The target is crystal protein ET79 from Pseudomonas, possibly just one domain of it: MAARSVDVYFENYLNYSLSLKQDSLKLDHGIWDIYPPQKIVQADSGTPGKGHWKTESDGFATGTEGSCTYAFYDAAADQICYVNVHWDDPYAGSNEYDITTDSVNAKVSYSGGDGDNASVTFKIEPR

The starting binder is a 120-residue nanobody: QVQLQESGGGLVQPGGSLRLSCTASESLSRLYSVGWYRQISGKERELVARIYGGGDSTDYSDSVKGRFTITRDNTKNTVYLQMNSLKRGDTAVYYCNAQTLKRRTFQDIWGQGTQVTVSS

The two are predicted to dock like this:
Amino acid sequence: MAARSVDVYFENYLNYSLSLKQDSLKLDHGIWDIYPPQKIVQADSGTPGKGHWKTESDGFATGTEGSCTYAFYDAAADQICYVNVHWDDPYAGSNEYDITTDSVNAKVSYSGGDGDNASVTFKIEPR
Amino acid sequence: QVQLQESGGGLVQPGGSLRLSCTASESLSRLYSVGWYRQISGKERELVARIYGGGDSTDYSDSVKGRFTITRDNTKNTVYLQMNSLKRGDTAVYYCNAQTLKRRTFQDIWGQGTQVTVSS
């Protein structure tokens, strides 16, 4: 077990699929154990589309930190929108997580993510 | 350092089938993608099919859609290319490719290549 790891779970409650922006993948610290999926499918009858990825520390006295961006076409707004995800499980200090979107029709949140080997769940939902 | 070992090339008649295998030296989930490129004599290497490490997403070139299928077996760290309805135009050296991402830069790892010849 790595000294630091983050399992990222993503729940997509929108009626739109999310597509990974491949040039957005970034890992400031650590290594990829499971890469983010290319697509997180739309919700189906209240069951969210799900994604999962994982990063971990690479070596001593280091953590893991990364980010990625998903895109979706918001047909109601006729607009391509983005959701940005950031996770940070540092060697020293508290874990930090951030999720943002430029969609006015969606809201984002996260839960969990405590500990050296953390599990965090990010969500995107209709506003 | 990931290594790729290919097998399965050979001589086959038009309309026939062949399965290529590519075994990675580490877990497929630690690879951004694994796939197959081919080089037809006198042409640039081109994507044939790719499967991504996260989830089961795949890409196919238009010329092979419906005829070729890429799959993986995570327990064997192996990716397969099932090639059906082979045509003379599929004759090429087929290379296994894997990509990893270090910070923001994709890194390519290549297999040695295996010849597929479609001829009567």

Residues are numbered sequentially along each chain, not by an antibody scheme. Every structure and outcome here is a computer prediction, and none has been confirmed by experiment.

The nanobody sits on a patch of strands and loops. In CDR1, S29 and R30 meet the strand carrying target D33 and I34, while Y32 lies against target Q22, L25 and Y35. In CDR2, Y52 and S57 rest on target Q38. In CDR3, L101 contacts target L25, W32 and Y35, and R104 lies beside target K26. Each variant is compared with the parent sequence, meaning the best design up to that point.

The first variant combines Y32T and R104K. Y32 hydrogen-bonds to target Q22 and Q38 and leans on Q22, L25 and Y35, while R104 touches the similarly charged target K26. The predicted grip loosens sharply, and no reliable pose emerges. Lysine keeps the charge, so the likelier culprit is threonine, which is too short to span what the tyrosine did.

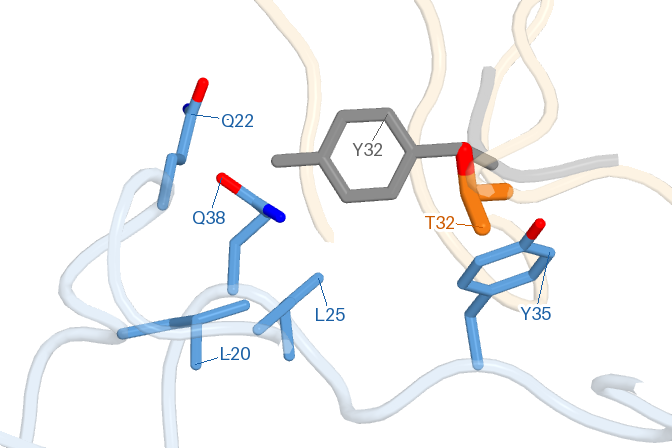
Y32T overlaid on the parent pose near target Q22, L25, Y35 and Q38, with the old side chain gray, the new one orange and target residues blue. Throughout, dashed lines are the polar contacts of just the one model drawn; a bond that most other predictions lack is treated as absent in the text.

Next come L31Y in CDR1, where leucine grazes target Y35, and Y52R in CDR2, where tyrosine rests on target Q38. This binder is expected to hold far more loosely than the parent sequence, and its placement is uncertain. Added bulk at 31 or a charge replacing the ring at 52 could be responsible.

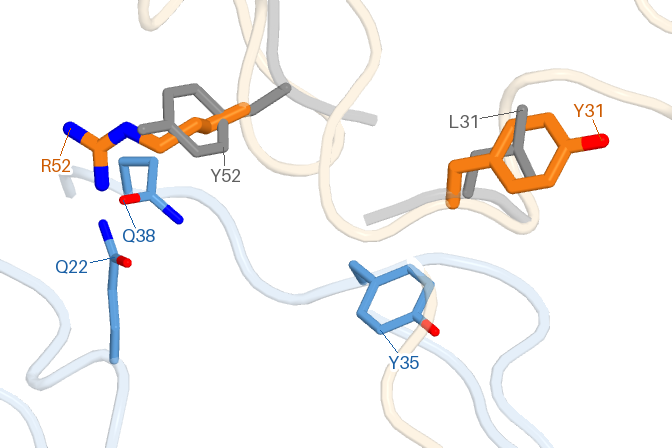
Y52R and L31Y overlaid on the parent pose, with target Q22, Y35 and Q38.

S57G removes a small side chain touching target Q38, and R103L replaces a CDR3 arginine that brushes target L25 and L27. Predicted binding improves. G57 has no lasting contact, and L103 only skims target L25, K26 and L27, so the contacts explain little. Leucine may suit those leucine neighbours better than a charge does. Both mutations enter the parent sequence.

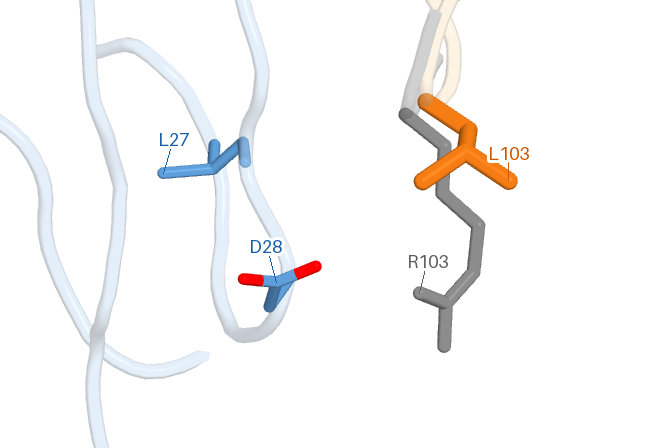
R103L beside target L27 and D28.

G54F puts a ring on a CDR2 glycine that lightly touches target Y35 through Q38, and Q99I changes a CDR3 residue with no regular target contact. With these in place, the modelled binder falls far short of the parent sequence and has no dependable pose. There may be no room for a ring so near the target loop.

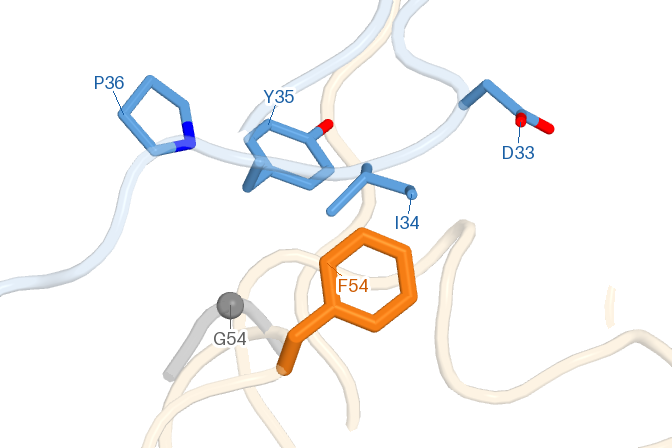
G54F overlaid on the parent pose, with target D33, I34, Y35 and P36.

G54L places a leucine by that same loop, while L103S shortens the side chain skimming target L25 to L27. Modelled with the target, this variant looks like a much weaker binder, with no settled position. Crowding at 54 is again plausible, as is the loss of hydrophobic surface at 103.

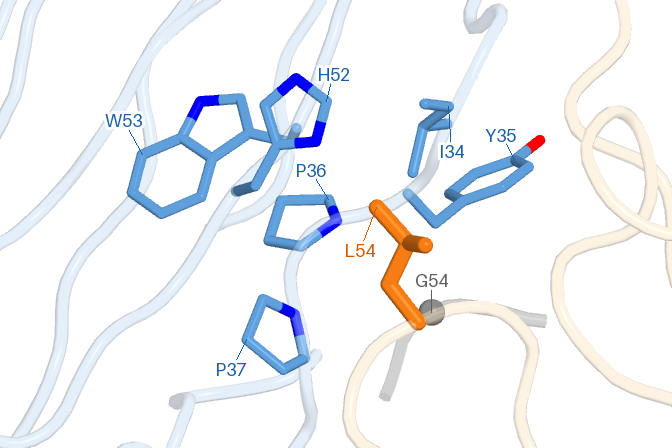
G54L overlaid on the parent pose near target I34, Y35, P36 and P37.

Another variant pairs G54F, beside target Y35 to Q38, with L103R, which restores the original arginine near target L27. The computed verdict is a heavy loss, and the pose is unresolved. Since the starting design docks with R103, suspicion falls on the phenylalanine.

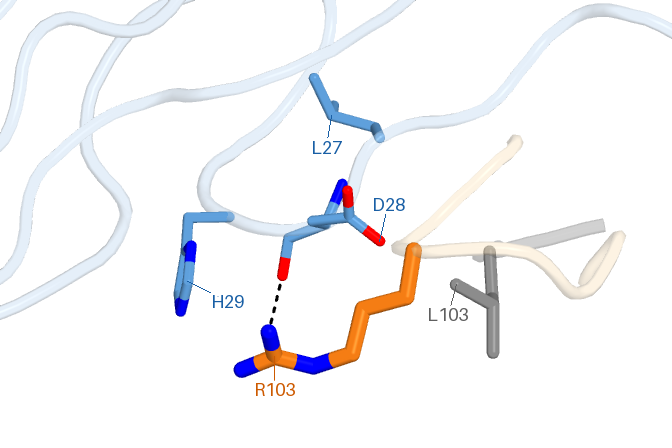
L103R with target L27, D28 and H29.

Y32N shortens the tyrosine that links target Q22 and Q38. R104E reverses the charge of an arginine that touches target K26 and, in this parent sequence, hydrogen-bonds to the target's D23 backbone. The predicted grip loosens, and the nanobody adopts a different pose. N32 now contacts target I80 and hydrogen-bonds to Y82, while E104 forms a salt bridge with target K39 and hydrogen-bonds to S17 and S19. A glutamate might seem a natural partner for target K26, but that pairing does not appear, perhaps because the original pose depends on Y32.

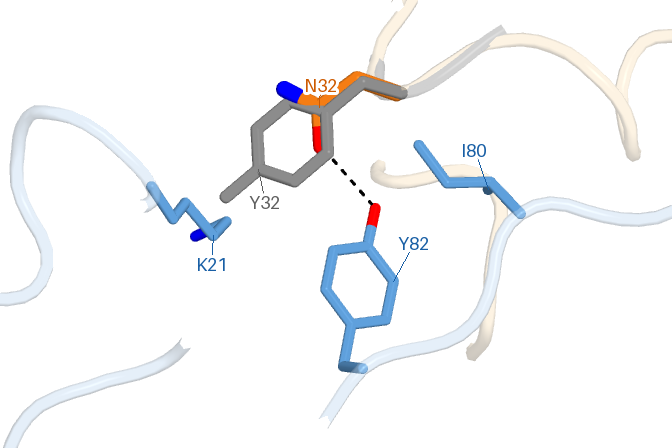
Y32N near target K21, I80 and Y82, with the earlier binder overlaid on the new pose.

R30P and Y32W both alter CDR1. R30 makes salt bridges with target D33 and E56, and Y32 sits among target Q22, L25, Y35 and Q38. Once these mutations are made, the binder is predicted to grip far more loosely, with no convincing pose. Proline removes the charge and constrains the backbone, while tryptophan is larger than tyrosine and lacks its hydroxyl. Either could upset the loop.

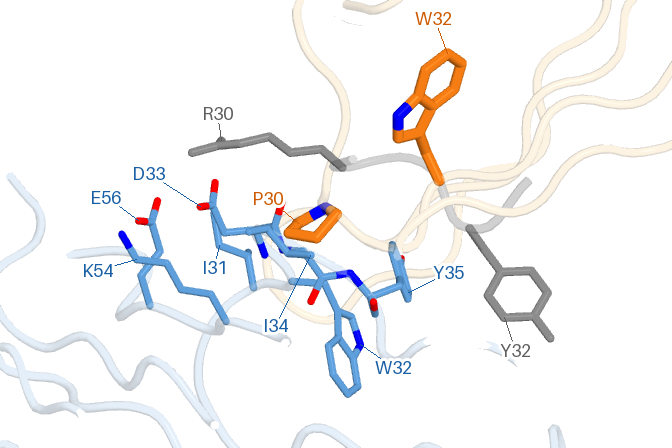
Y32W and R30P overlaid on the parent pose, with target W32, D33, Y35 and E56.

S29A alters a serine that hydrogen-bonds to the target's D33 backbone and touches I34. R30M replaces the arginine paired with target D33 and E56. Predicted binding worsens greatly, and no trustworthy complex forms. The new side chains roughly keep the old shapes but lack the hydroxyl and the charge, suggesting that this acidic spot needs polar partners.

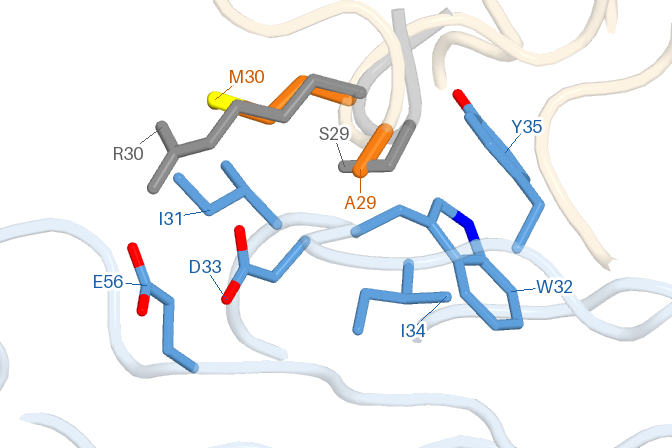
R30M and S29A with target D33, I34 and E56.

In CDR3, T100V changes a threonine that grazes target Y35, and F106W enlarges a phenylalanine with no consistent target contact. The modelled binder outbinds the parent sequence by a wide margin. V100 still only grazes Y35, but W106 reaches target Q22 and L25. Binder L103 also settles against target L27 and H29 and makes a backbone-to-backbone hydrogen bond with L27, while L101 stops packing against target Y35. The larger ring probably helps seat CDR3 along the target strand, although valine's share cannot be separated out. Both mutations join the parent sequence.

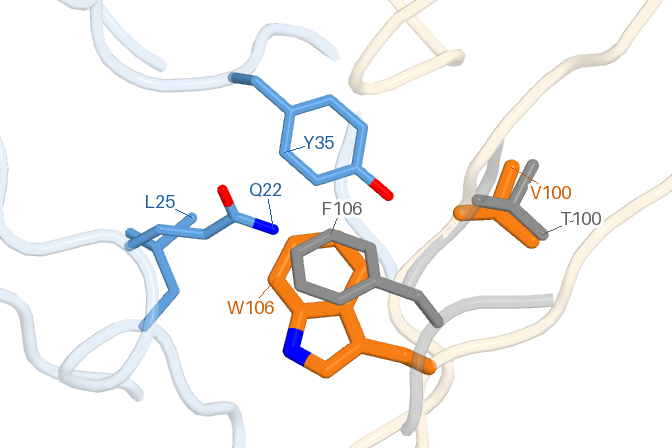
F106W and T100V with target Q22, L25 and Y35.

L101I reshapes a leucine that lies against target L25 and W32 and hydrogen-bonds through its backbone to Y35. R104Q neutralizes an arginine that touches target K26 and now forms a salt bridge with D28. In the model, this variant is a far weaker binder without a clear pose. Losing the salt bridge may outweigh any relief from repulsion by K26, and isoleucine's branch near the backbone may fit poorly.

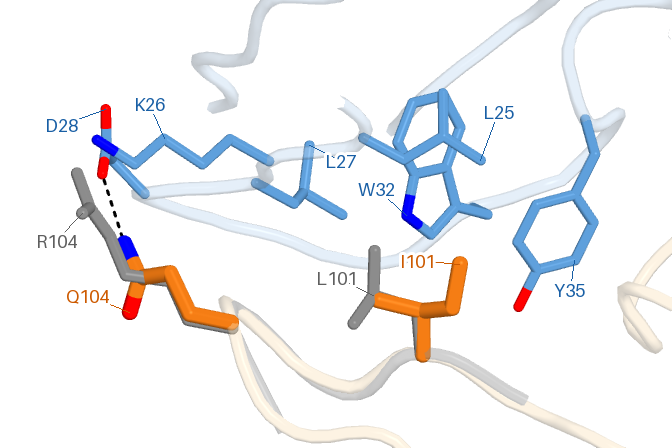
L101I and R104Q with target L25, K26, D28, W32 and Y35.

R30N replaces the arginine bridging target D33 and E56, and L103R replaces the leucine lying on target L27 and H29. The computed verdict is a loss. N30 only brushes target W32, D33 and Y35. R103 finds a hydrogen bond to the target's D28 backbone but gives up leucine's packing and its backbone bond to L27. One new bond apparently cannot cover losses in both loops.

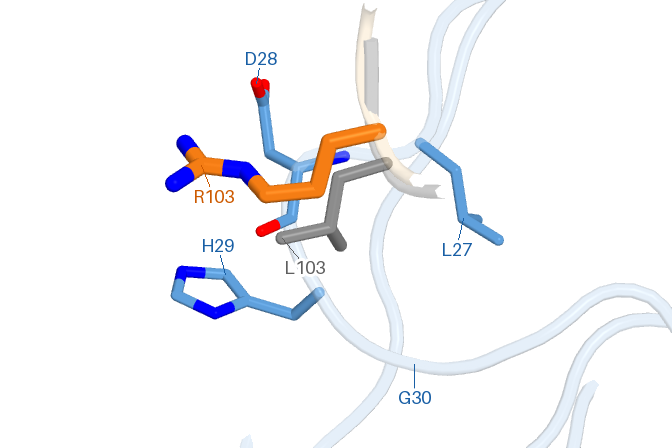
L103R alongside target L27, D28, H29 and G30.

Y52L and W106L swap two aromatic residues for leucine, the first resting on target Q38 and the second on target Q22 and L25. The predicted grip loosens a great deal. L52 still touches Q38, and binder D56 gains contacts with target P37 and Q38, but L106 no longer holds any contact. Binder L103 also loses its packing on target L27 and H29, and Y32 its hydrogen bond to Q38. This fits the idea that a large ring at 106 supports the rest of CDR3.

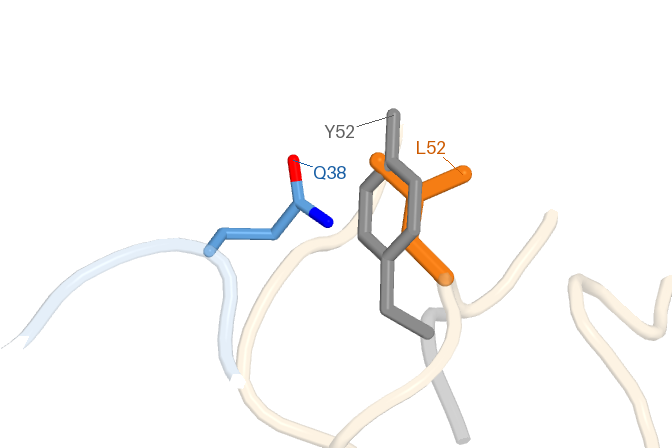
Y52L next to target Q38.

S29N lengthens the serine bonded to the target's D33 backbone, and L103R again replaces the leucine on target L27 and H29. This binder is expected to hold more loosely than the parent sequence. N29 merely skims target D33 to Y35, R103 hardly reaches L27, and binder R104 stops packing against target K26. Asparagine may be too long to reproduce serine's bond, and arginine again seems a poor substitute for leucine's packing.

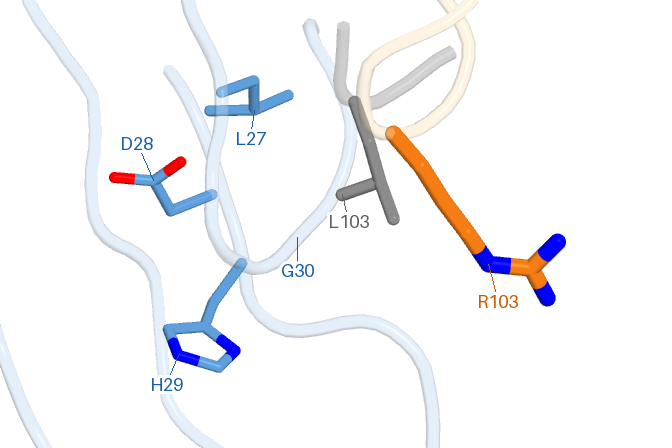
L103R near target L27, D28 and H29.

L31G strips away a side chain that grazes target Y35, while L101N makes the residue against target L25 and W32 polar. Predicted binding is much worse, and the pose is undetermined. An amide is probably a poor match for that hydrophobic patch, and glycine may leave CDR1 too flexible.

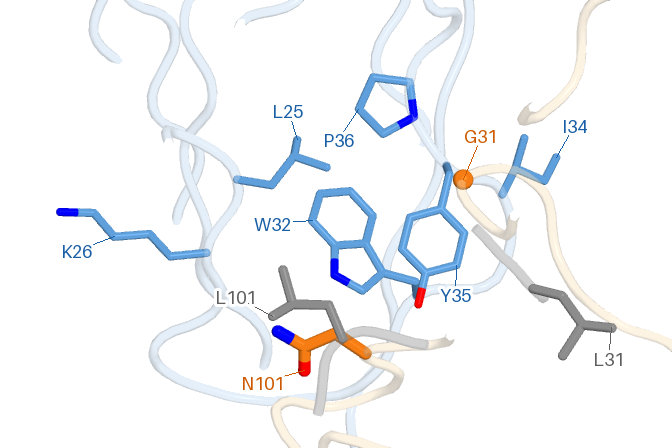
L101N and L31G overlaid on the parent pose, with target L25, W32 and Y35.

Y52W enlarges the ring on target Q38, and V100P puts proline at a position just touching target Y35. The modelled binder badly underperforms the parent sequence and finds no reliable position. Proline could distort the backbone leading into binder L101, or tryptophan could crowd CDR2.

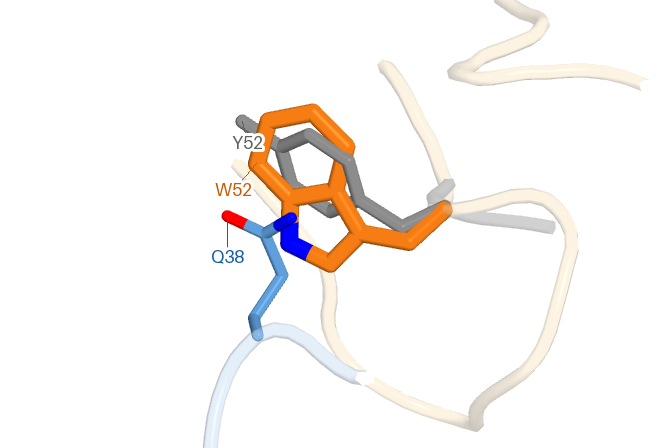
Y52W overlaid on the parent pose beside target Q38.

S29T adds a methyl group to the serine contacting target D33 and I34, and R30W replaces the arginine paired with target D33 and E56. This variant models as a far weaker binder. T29 keeps serine's contacts, and W30 touches and hydrogen-bonds to D33, but both salt bridges are gone. Binder L103 also loses its packing on target L27 and H29. The missing charge is a likely cause, perhaps compounded by bulk, since the variant with asparagine here lost less.

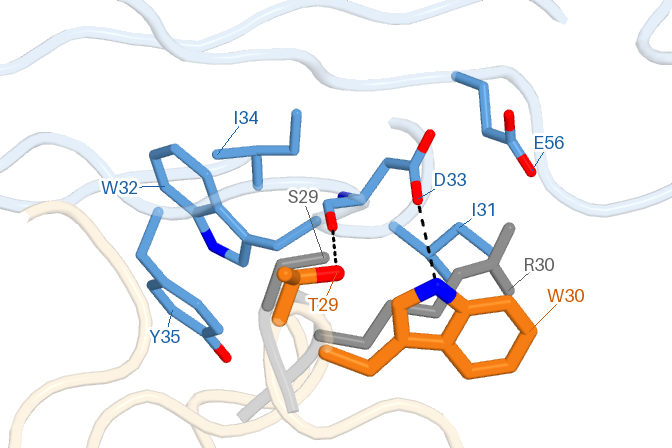
R30W and S29T with target D33, I34 and E56.

G54E adds an acid beside the target's Y35 to Q38 loop, and L101P replaces the leucine that touches target L25 and W32 and bonds through its backbone to Y35. The computed verdict is a large loss, with no credible pose. Glutamate may crowd the loop, while proline has neither leucine's reach nor a backbone NH.

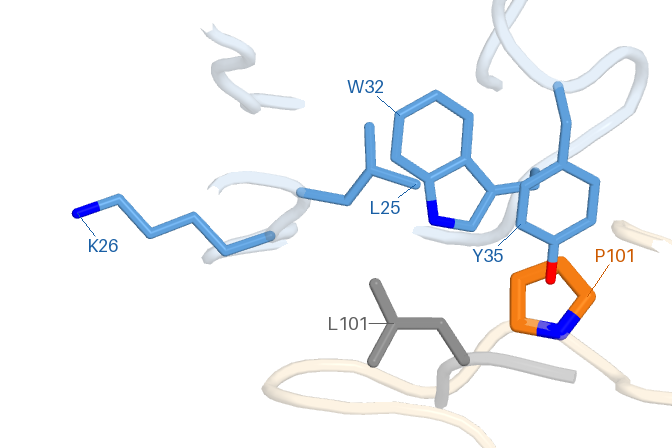
L101P overlaid on the parent pose, with target L25, K26, W32 and Y35.

The best design carries S57G, T100V, R103L and F106W. It has a confidently modelled interface and is predicted to bind far better than the starting nanobody.

Its sequence is: QVQLQESGGGLVQPGGSLRLSCTASESLSRLYSVGWYRQISGKERELVARIYGGGDGTDYSDSVKGRFTITRDNTKNTVYLQMNSLKRGDTAVYYCNAQVLKLRTWQDIWGQGTQVTVSS

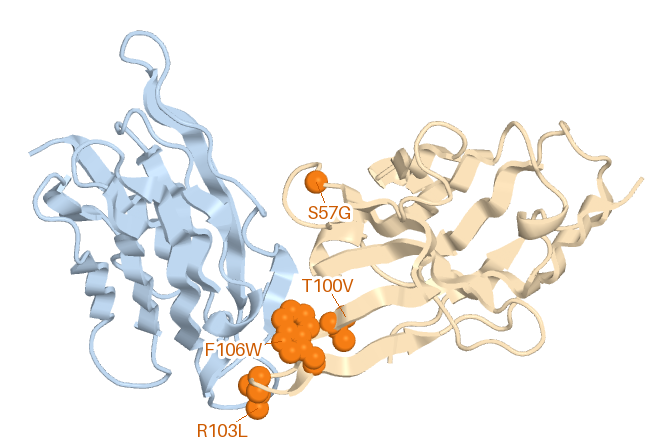
The final complex, with the target pale blue, the binder pale orange and the side chains that differ from the start shown as orange spheres.

Every variant changes two residues, so preferences at single positions remain inferences. In CDR1, the predictions favor a small hydroxyl at 29 for the target's D33 backbone, arginine at 30 for target D33 and E56, and tyrosine at 32 to span target Q22, L25, Y35 and Q38. In CDR2, they favor keeping Y52 against target Q38 and glycine at 54, while the serine at 57 appears dispensable.

In CDR3, they favor hydrophobic side chains: leucine at 101 on target L25 and W32, leucine at 103 on target L27 and H29, and tryptophan at 106 on target Q22 and L25, accompanied by valine at 100. Arginine at 104 can pair with target D28 despite the nearby K26. The changes that go with weaker predicted binding, and so seem best avoided, are larger residues at 54, prolines at 30, 100 or 101, polar residues at 101 or 103, a smaller side chain at 106, and any of the tested replacements for R30 or Y32.